Interviewer: The target is a PDZ domain-containing protein from Pseudomonadota: MLRFGSPARPARPWLGMYTSEAEQRLVVSGLAKGAPADSAGVQLGDVVLEIAGERVSGLADMLRKVWRLGSAGVEIPLTVARDTDVTRLTVRSANRSDFLKKPQLQ

The starting design is an antibody Fv with heavy and light variable domains: VH: EVQLVESGGGLVQPGGSLRLSCAASGFTFSSYFMSWVRQAPGKGLEWVSLITDGGSDTYYADSVKGRFTISRDNSKNTLYLQMNSLRAEDTAVYYCAREPWSPGGDPNGVWGQGTLVTVSS VL: DIQMTQSPSSLSASVGDRVTITCQASQDIDKFLNWYQQKPGKAPKLLIYDATKLQTGVPSRFSGSGSGTDFTFTISSLQPEDIATYYCQQSHKTPETFGQGTKVEIK

Here is the predicted structure of the unmutated complex.
């Protein structure tokens, strides 16, 4: 029925990671357990360097670059500095609402 | 046309120093991570060093750590490798390379033609 | 450091043959694997990035597959101009190590 109106807006990609700014760097300060970033191997203390090969200058800039890549489900290329290494990761983003509705399994 | 041109190679005695340069053209140099890769005569490729697009972070192979310094001047579109305390095993052709971009970006990996460094007594 | 093991170290094949080269990583590198072609006296040229993606301008006879630790590079129909040494490289984590190389010859 409603398919003849405007298409439903796609959900923005959600990673389930929290960052804080320290000395002009974005540092991963929290991860939602089992969320896309945690599942992709992002770790606490990772410094976010790039989203899809573009340098991020802050949290708002990071979010804009993530959202620009597509809708929920889109793969987010992430480059981090970890300890003494550069590490590249692929984060498969999600719909936050769908993730929060999932039943927990034992 | 994307181009990388290395210079500064030559013959040097052990313990000596050389500075390699890599002139970049045909692309937005400041948007790319850059690396140095070397190849000893008759041998395979060996990753040497990497620098982030803004130059704030640098990484080195253990074999060169403490002796080599990668740097860049984005205003001159130039990558550098300062090589100190050179050893015979540093003898190689040195290539500068534009890092293949992560998924979602410009995928053009590009290498220069290389510059030969010979470390010999 | 992540070790990259290429196989075979060399091969000889006829024009038109299908050629397959494998590359094994010592740990999971996801899809962050590049394939390079190096002709004698020349700089390496990127053919494939992210394990499967063809670099612009590279003929479609070249392909790559795999993820995790096991990767394959294929030339579907070997041409005379494909005589070269081929290298895999992981770009998952620095140092971005290379395989030992595979020398491909005609006949």
């Amino acid at each position: 029925m409603l398919r003849f109106g405007s298409p439903a807006r796609p959900a923005r990609p959600w990673l389930g990671m929290y960052t804080s700014e320290a000395e002009q760097r974005l540092v991963v300060s929290g991860l939602a357990k089992g969320a896309p970033a945690d599942s992709a191997g992002v770790q606490l203390g990772d410094v976010v360097l790039e989203i899809a090969g573009e340098r991020v200058s802050g949290l708002a800039d990071m979010l804009r670059k993530v959202w620009r890549l597509g809708s929920a489900g889109v793969e987010i290329p992430l480059t981090v500095a970890r300890d003494t290494d550069v590490t590249r990761l692929t984060v498969r983003s999600a719909n936050r609402s769908d993730f929060l509705k999932k039943p927990q399994l034992q | 046309e994307v181009q990388l041109v290395e210079s500064g190679g030559g013959l040097v005695q052990p313990g000596g120093s050389l500075r390699l340069s890599c002139a970049a053209s045909g692309f937005t140099f400041s948007s790319y991570f850059m690396s140095w890769v070397r190849q000893a005569p008759g041998k395979g490729l060996e990753w040497v060093s990497l620098i982030t697009d803004g130059g704030s972070d640098t990484y080195y192979a253990d074999s060169v750590k403490g002796r080599f310094t990668i740097s860049r001047d984005n205003s001159k579109n130039t990558l550098y490798l300062q090589m100190n305390s050179l050893r015979a095993e540093d003898t190689a052709v040195y290539y500068c390379a534009r890092e293949p971009w992560s998924p979602g970006g410009d995928p053009n990996g590009v290498w220069g033609q290389g510059t030969l460094v010979t470390v010999s007594s | 450091d992540i070790q990259m093991t290429q196989s075979p170290s060399s091969l000889s094949a006829s024009v038109g043959d299908r050629v397959t080269i494998t590359c094994q990583a010592s740990q999971d590198i996801d899809k962050f694997l590049n394939w390079y072609q190096q002709k004698p006296g020349k700089a390496p040229k990127l053919l494939i990035y992210d394990a499967t993606k063809l670099q612009t301008g590279v003929p479609s006879r070249f392909s790559g597959s795999g993820s995790g630790t096991d990767f394959t590079f294929t030339i579907s129909s070997l041409q005379p101009e494909d005589i070269a040494t081929y290298y895999c490289q992981q770009s998952h984590k620095t140092p971005e190590t290379f395989g030992q190389g595979t020398k491909v010859e005609i006949k």

How does it sit on the target?

Designer: It lies mostly against the target's strands. Numbering sequentially along each chain, light His92 and Thr94 form backbone hydrogen bonds with target Arg88 and Val86. Heavy Phe33 rests against target Glu50 and Thr79, while heavy Asp53, Asp57 and Glu99 form salt bridges with target Arg55, Arg25 and Arg88, respectively. These structures, and every verdict on whether a mutation helps, hurts or leaves binding alone, come from computation rather than measurement.

Interviewer: What happens on changing heavy aspartate 53 to asparagine?

Designer: Computed binding goes down sharply. This CDR-H2 aspartate pairs with target Arg55, although it also lies near the negative Glu50. Asparagine keeps the size without the charge, and the antibody can no longer be placed reliably. That suggests the salt bridge outweighs the nearby repulsion.

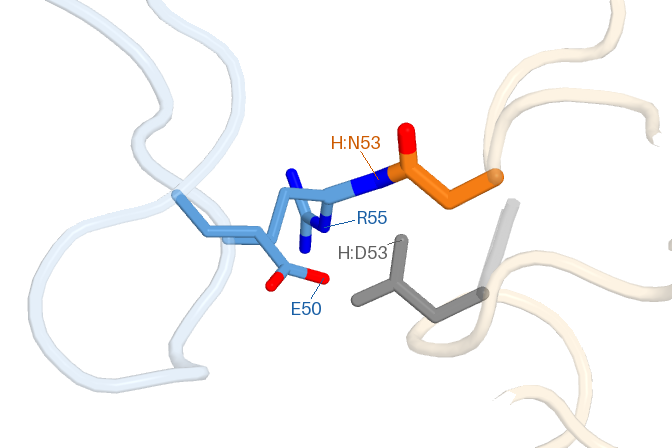
Heavy aspartate 53 (gray) to asparagine (orange), with target Glu50 and Arg55 in blue. Only one of the repeated predictions is pictured each time, with dashes for its possible hydrogen bonds; the description keeps to bonds found in a majority of the models.

Interviewer: And heavy glycine 54 to leucine?

Designer: That is predicted to boost binding greatly. Glycine hardly reaches target Arg55, whereas leucine lies against it, plausibly covering the nonpolar stretch of its side chain. Elsewhere, heavy Pro103 leaves target Pro77 and light Lys93 approaches the similarly charged target Arg82. This variant becomes the best design so far and the base for further mutation.

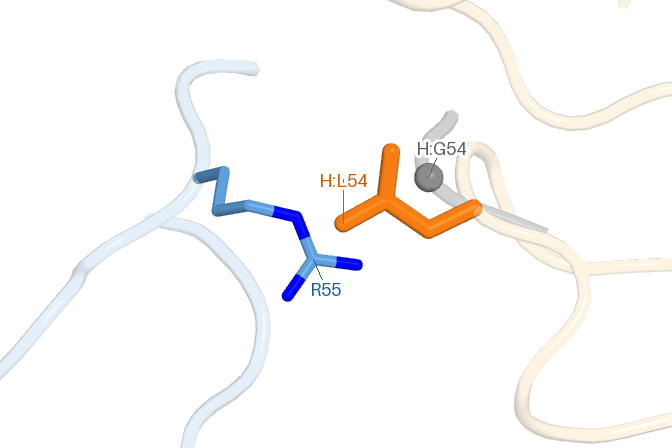
Heavy glycine 54 to leucine, beside target Arg55.

Interviewer: What about light threonine 94 to isoleucine?

Designer: Computed binding drops steeply. In CDR-L3, threonine hydrogen-bonds to the backbone of target Val86 through both its own backbone and its side chain. Isoleucine is similarly branched but lacks the hydroxyl. That loss is a likely cause, though the variant yields no dependable structure to inspect.

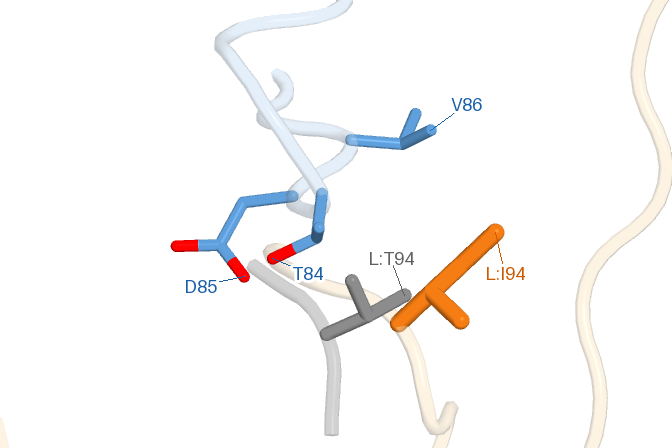
Light threonine 94 to isoleucine, with target Thr84, Asp85 and Val86.

Interviewer: How does light aspartate 30 to asparagine fare?

Designer: It is predicted to diminish binding. The CDR-L1 aspartate hydrogen-bonds to target Thr90, while asparagine holds no lasting contact. A charged carboxylate may simply be the better acceptor here.

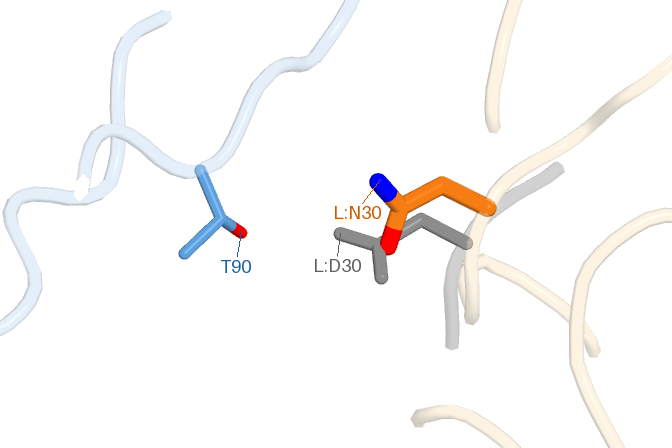
Light aspartate 30 to asparagine, near target Thr90.

Interviewer: And light serine 91 to alanine?

Designer: Computed binding stays about level. In the best design so far, this CDR-L3 serine only grazes target Arg88. Alanine bonds to that arginine through its backbone, so the hydroxyl seems dispensable, but with no clear gain the serine stays.

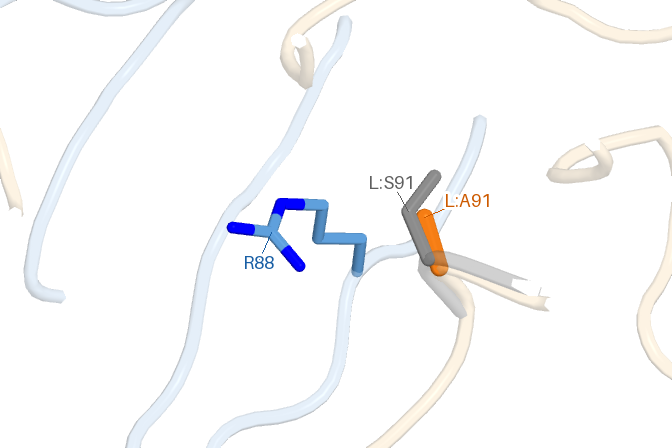
Light serine 91 to alanine, beside target Arg88.

Interviewer: What comes of heavy phenylalanine 33 to tryptophan?

Designer: Predicted binding is essentially unchanged. The CDR-H1 phenylalanine now rests against target Leu49 and Glu50. Tryptophan keeps those contacts, reaches target Thr79 and Val86, and hydrogen-bonds to Glu50. The contacts don't explain why this brings no benefit, and phenylalanine is retained.

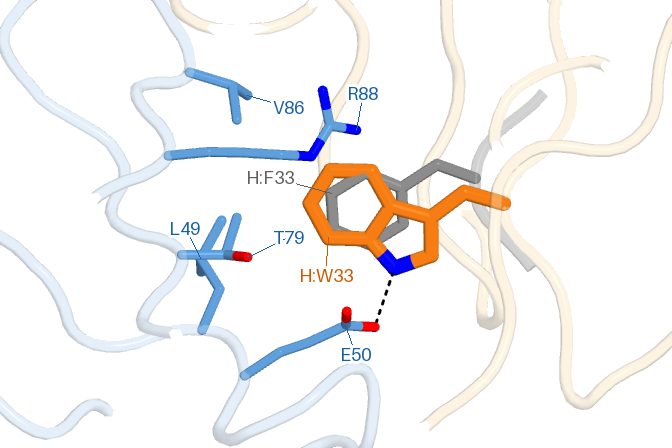
Heavy phenylalanine 33 to tryptophan, among target Leu49, Glu50, Thr79, Val86 and Arg88.

Interviewer: And heavy phenylalanine 33 to alanine?

Designer: This mutation is predicted to diminish binding severely. The ring's contacts with target Leu49 and Glu50 disappear, and alanine makes no stable replacement. A methyl group probably leaves empty a space that either aromatic side chain fills.

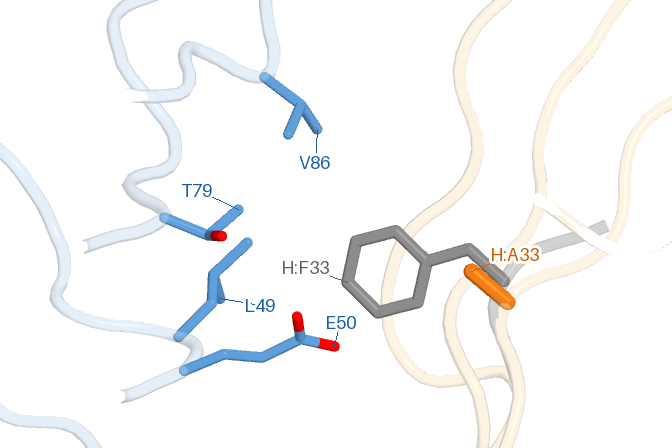
Heavy phenylalanine 33 to alanine, with target Leu49, Glu50, Thr79 and Val86.

Interviewer: What does heavy aspartate 53 to tryptophan do?

Designer: Computed binding goes down. Tryptophan spreads over target Leu49, Glu50 and Arg55, but the salt bridge is gone and heavy Leu54 loses its hold on Arg55. The new surface contact apparently falls short of repaying those losses. As with asparagine, removing the charge seems costly.

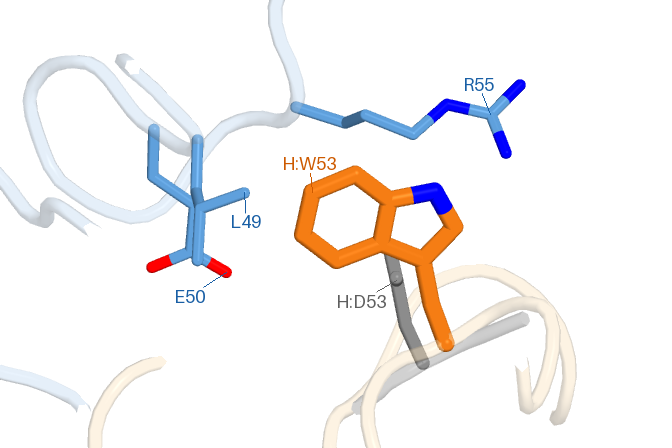
Heavy aspartate 53 to tryptophan, with target Leu49, Glu50 and Arg55.

Interviewer: How about heavy leucine 54 to glutamine?

Designer: There is a large fall in computed binding. Glutamine lies against target Arg55 just as leucine does, so the contacts alone don't account for it. Perhaps its polar amide gives up water there without gaining a hydrogen bond in return.

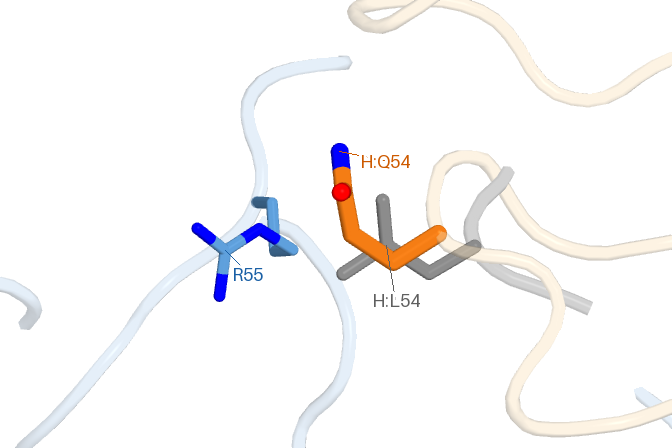
Heavy leucine 54 to glutamine, beside target Arg55.

Interviewer: And heavy leucine 54 to lysine?

Designer: Lysine is predicted to diminish binding. It makes only glancing contact with target Arg55, where leucine sits snugly. Losing that close fit is a plausible cause, and leucine remains.

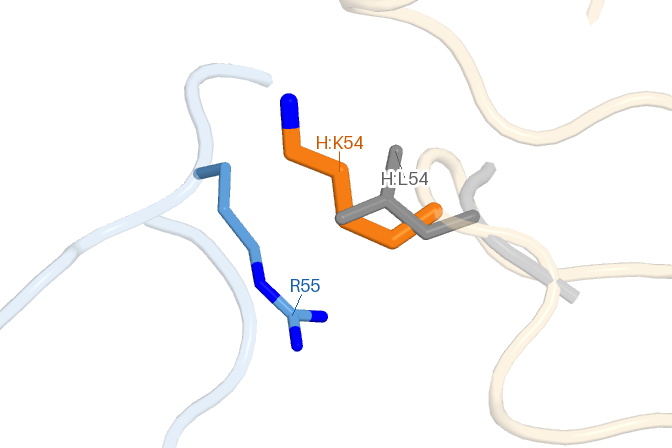
Heavy leucine 54 to lysine, near target Arg55.

Interviewer: What follows from heavy phenylalanine 33 to proline?

Designer: Computed binding goes down a long way. Proline loses target Leu49 and just brushes Glu50. It may also distort the backbone, but the alanine variant suggests that losing the ring is explanation enough.

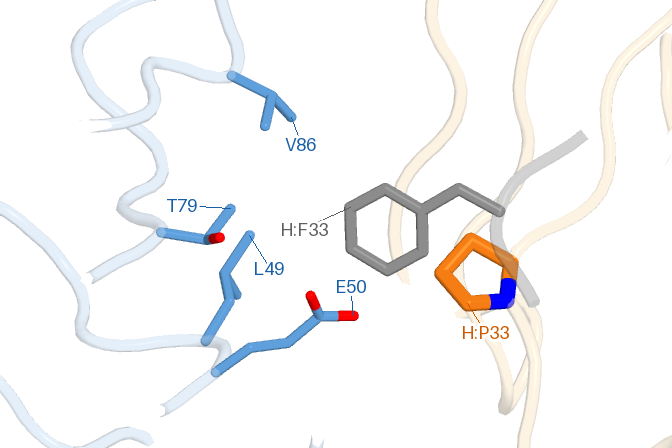
Heavy phenylalanine 33 to proline, with target Leu49, Glu50, Thr79 and Val86.

Interviewer: And heavy proline 103 to glycine?

Designer: Computed binding goes up. In the best design so far, this CDR-H3 proline leans on Gly53 in a target loop. After the mutation, heavy Gly103 and its neighbor Gly104 both form backbone hydrogen bonds with that residue's backbone. Glycine offers flexibility and an amide hydrogen that proline lacks, which probably lets the loops meet. It is carried forward with heavy Leu54.

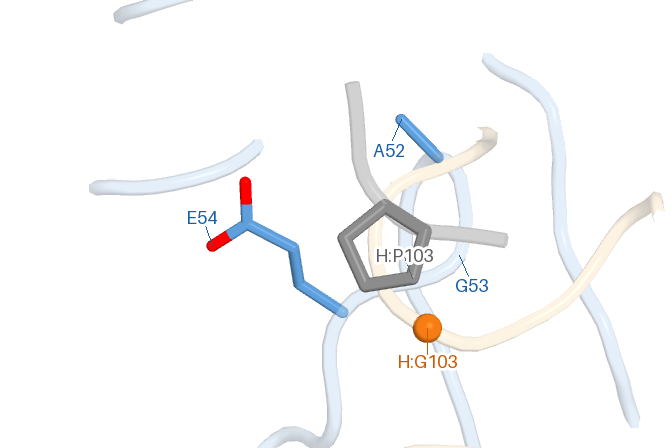
Heavy proline 103 to glycine, alongside target Ala52, Gly53 and Glu54.

Interviewer: What about light threonine 94 to arginine?

Designer: It is predicted to diminish binding drastically. Threonine bonds to the backbone of target Val86, but with arginine no trustworthy arrangement of the complex emerges. A long, charged side chain is presumably a poor substitute for a short hydroxyl where backbones run so close.

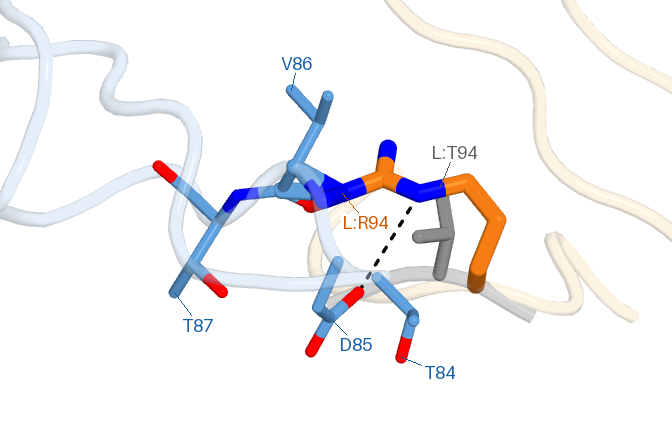
Light threonine 94 to arginine, with target Thr84, Asp85, Val86 and Thr87.

Interviewer: How does heavy serine 31 to threonine turn out?

Designer: Computed binding holds roughly steady. This CDR-H1 serine skims target Glu50 and Arg55, and threonine skims only Glu50, so the position seems peripheral. Heavy Tyr59 gains a hydrogen bond to the backbone of target Arg82 without evident benefit, and the mutation is not kept.

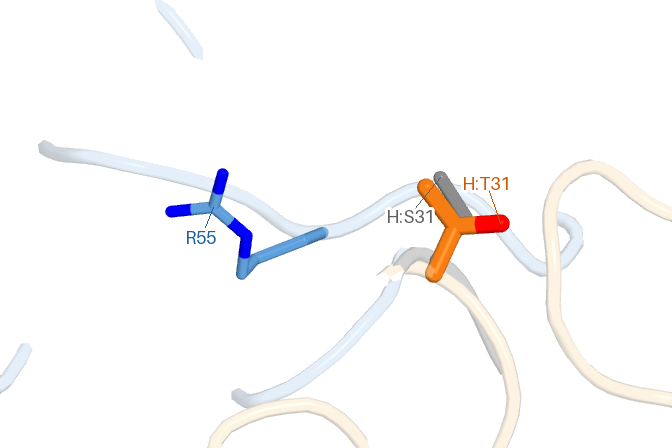
Heavy serine 31 to threonine, near target Arg55.

Interviewer: And heavy leucine 54 to arginine?

Designer: That is predicted to leave binding about the same. Arginine keeps the close contact with target Arg55 despite their like charges. Arginines can stack their flat ends together, which might offset the repulsion and explain why lysine fares differently. The position therefore need not be strictly hydrophobic, though leucine stays.

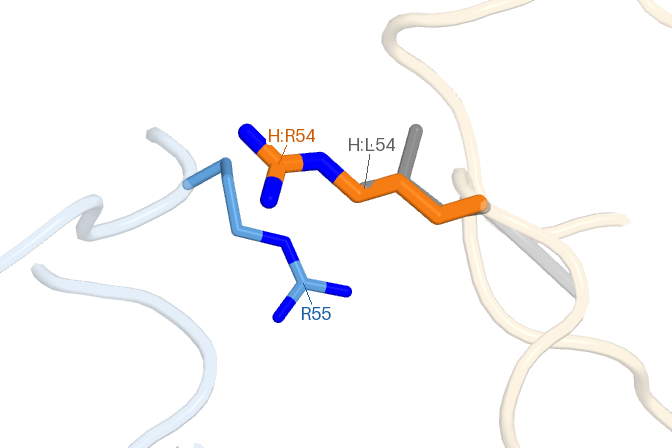
Heavy leucine 54 to arginine, beside target Arg55.

Interviewer: What happens with heavy aspartate 57 to phenylalanine?

Designer: The mutation is predicted to boost binding. This CDR-H2 aspartate forms a salt bridge with target Arg25, while phenylalanine settles against Arg25, Val47, Leu49 and Ala81. Heavy Tyr59 also gains hydrogen bonds to the backbone of target Arg82 and Asp85. Covering this largely nonpolar patch appears to be worth more than the charge pair, and the variant becomes the best design so far.

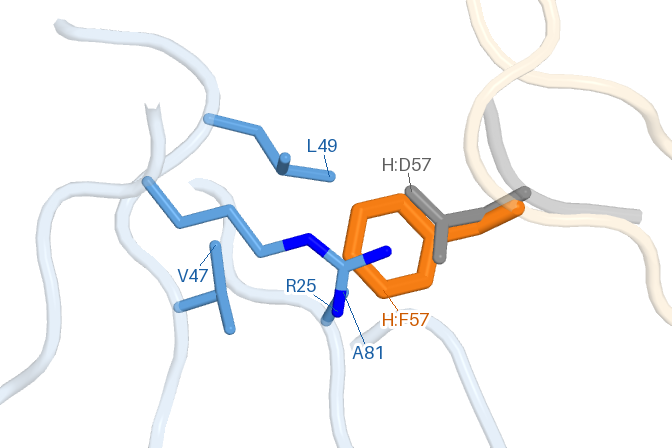
Heavy aspartate 57 to phenylalanine, among target Arg25, Val47, Leu49 and Ala81.

Interviewer: And light threonine 94 to tyrosine?

Designer: Computed binding goes down heavily. The antibody's placement becomes uncertain, so no new contacts can be described. Tyrosine has a hydroxyl, but at the far end of a bulky ring, probably too distant to reproduce threonine's bond to the backbone of target Val86.

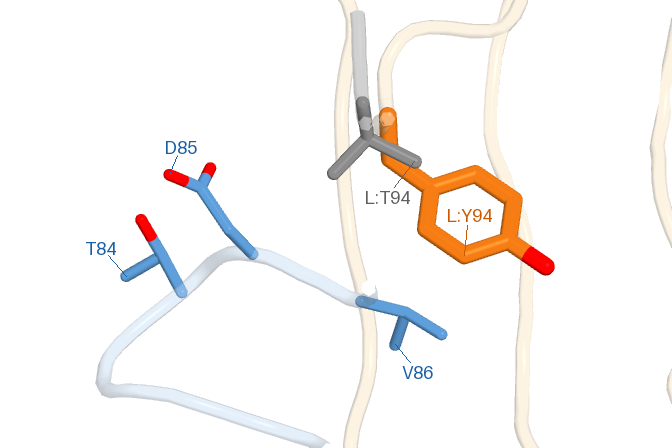
Light threonine 94 to tyrosine, with target Thr84, Asp85 and Val86.

Interviewer: Which design comes out best overall?

Designer: It combines three heavy chain mutations: glycine 54 to leucine, proline 103 to glycine and aspartate 57 to phenylalanine. The light chain is unchanged. It is predicted to bind far better than the starting design, and its interface is modelled with confidence.

Its sequence is: VH: EVQLVESGGGLVQPGGSLRLSCAASGFTFSSYFMSWVRQAPGKGLEWVSLITDLGSFTYYADSVKGRFTISRDNSKNTLYLQMNSLRAEDTAVYYCAREPWSGGGDPNGVWGQGTLVTVSS VL: DIQMTQSPSSLSASVGDRVTITCQASQDIDKFLNWYQQKPGKAPKLLIYDATKLQTGVPSRFSGSGSGTDFTFTISSLQPEDIATYYCQQSHKTPETFGQGTKVEIK

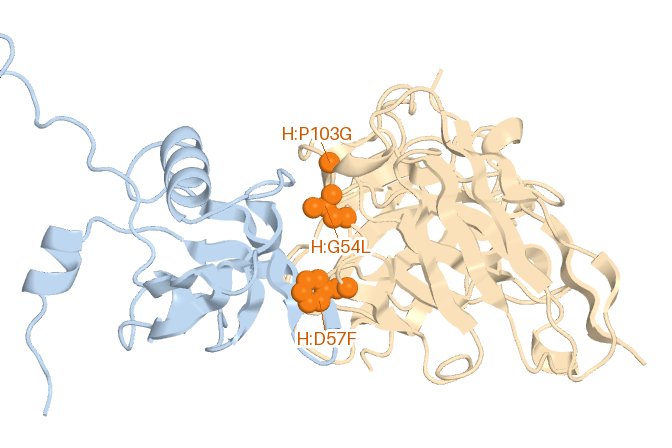
The whole final complex, with the target in pale blue, the binder in pale orange and the side chains that differ from the start as orange spheres.

Interviewer: So what does this target want from a binder?

Designer: On the light chain, the predictions favor precise hydrogen bonding along the target strand from Val86 to Thr90. Light His92 and Thr94 pair with its backbone, and light Asp30 reaches Thr90. Position 94 appears to need threonine's compact shape and hydroxyl, and position 30 prefers the acid to the amide.

On the heavy chain, they favor aromatic rings at 33 and 57 to cover the surface around target Leu49, with Tyr59 bonding to the target backbone nearby. Target Arg55 is best served by aspartate at heavy 53 and a close-fitting neighbor at 54, either leucine or arginine. Glycine at heavy 103 suits backbone pairing with target Gly53. Heavy 31 and light 91 tolerate the small changes tried.

The predictions argue against isoleucine, arginine or tyrosine at light 94, against removing the ring at heavy 33 or the charge at heavy 53, and against glycine, glutamine or lysine at heavy 54. They also favor judging each salt bridge by its surroundings: the one at heavy 53 is worth keeping, while the one at heavy 57 is better traded for a ring that covers the adjoining nonpolar patch.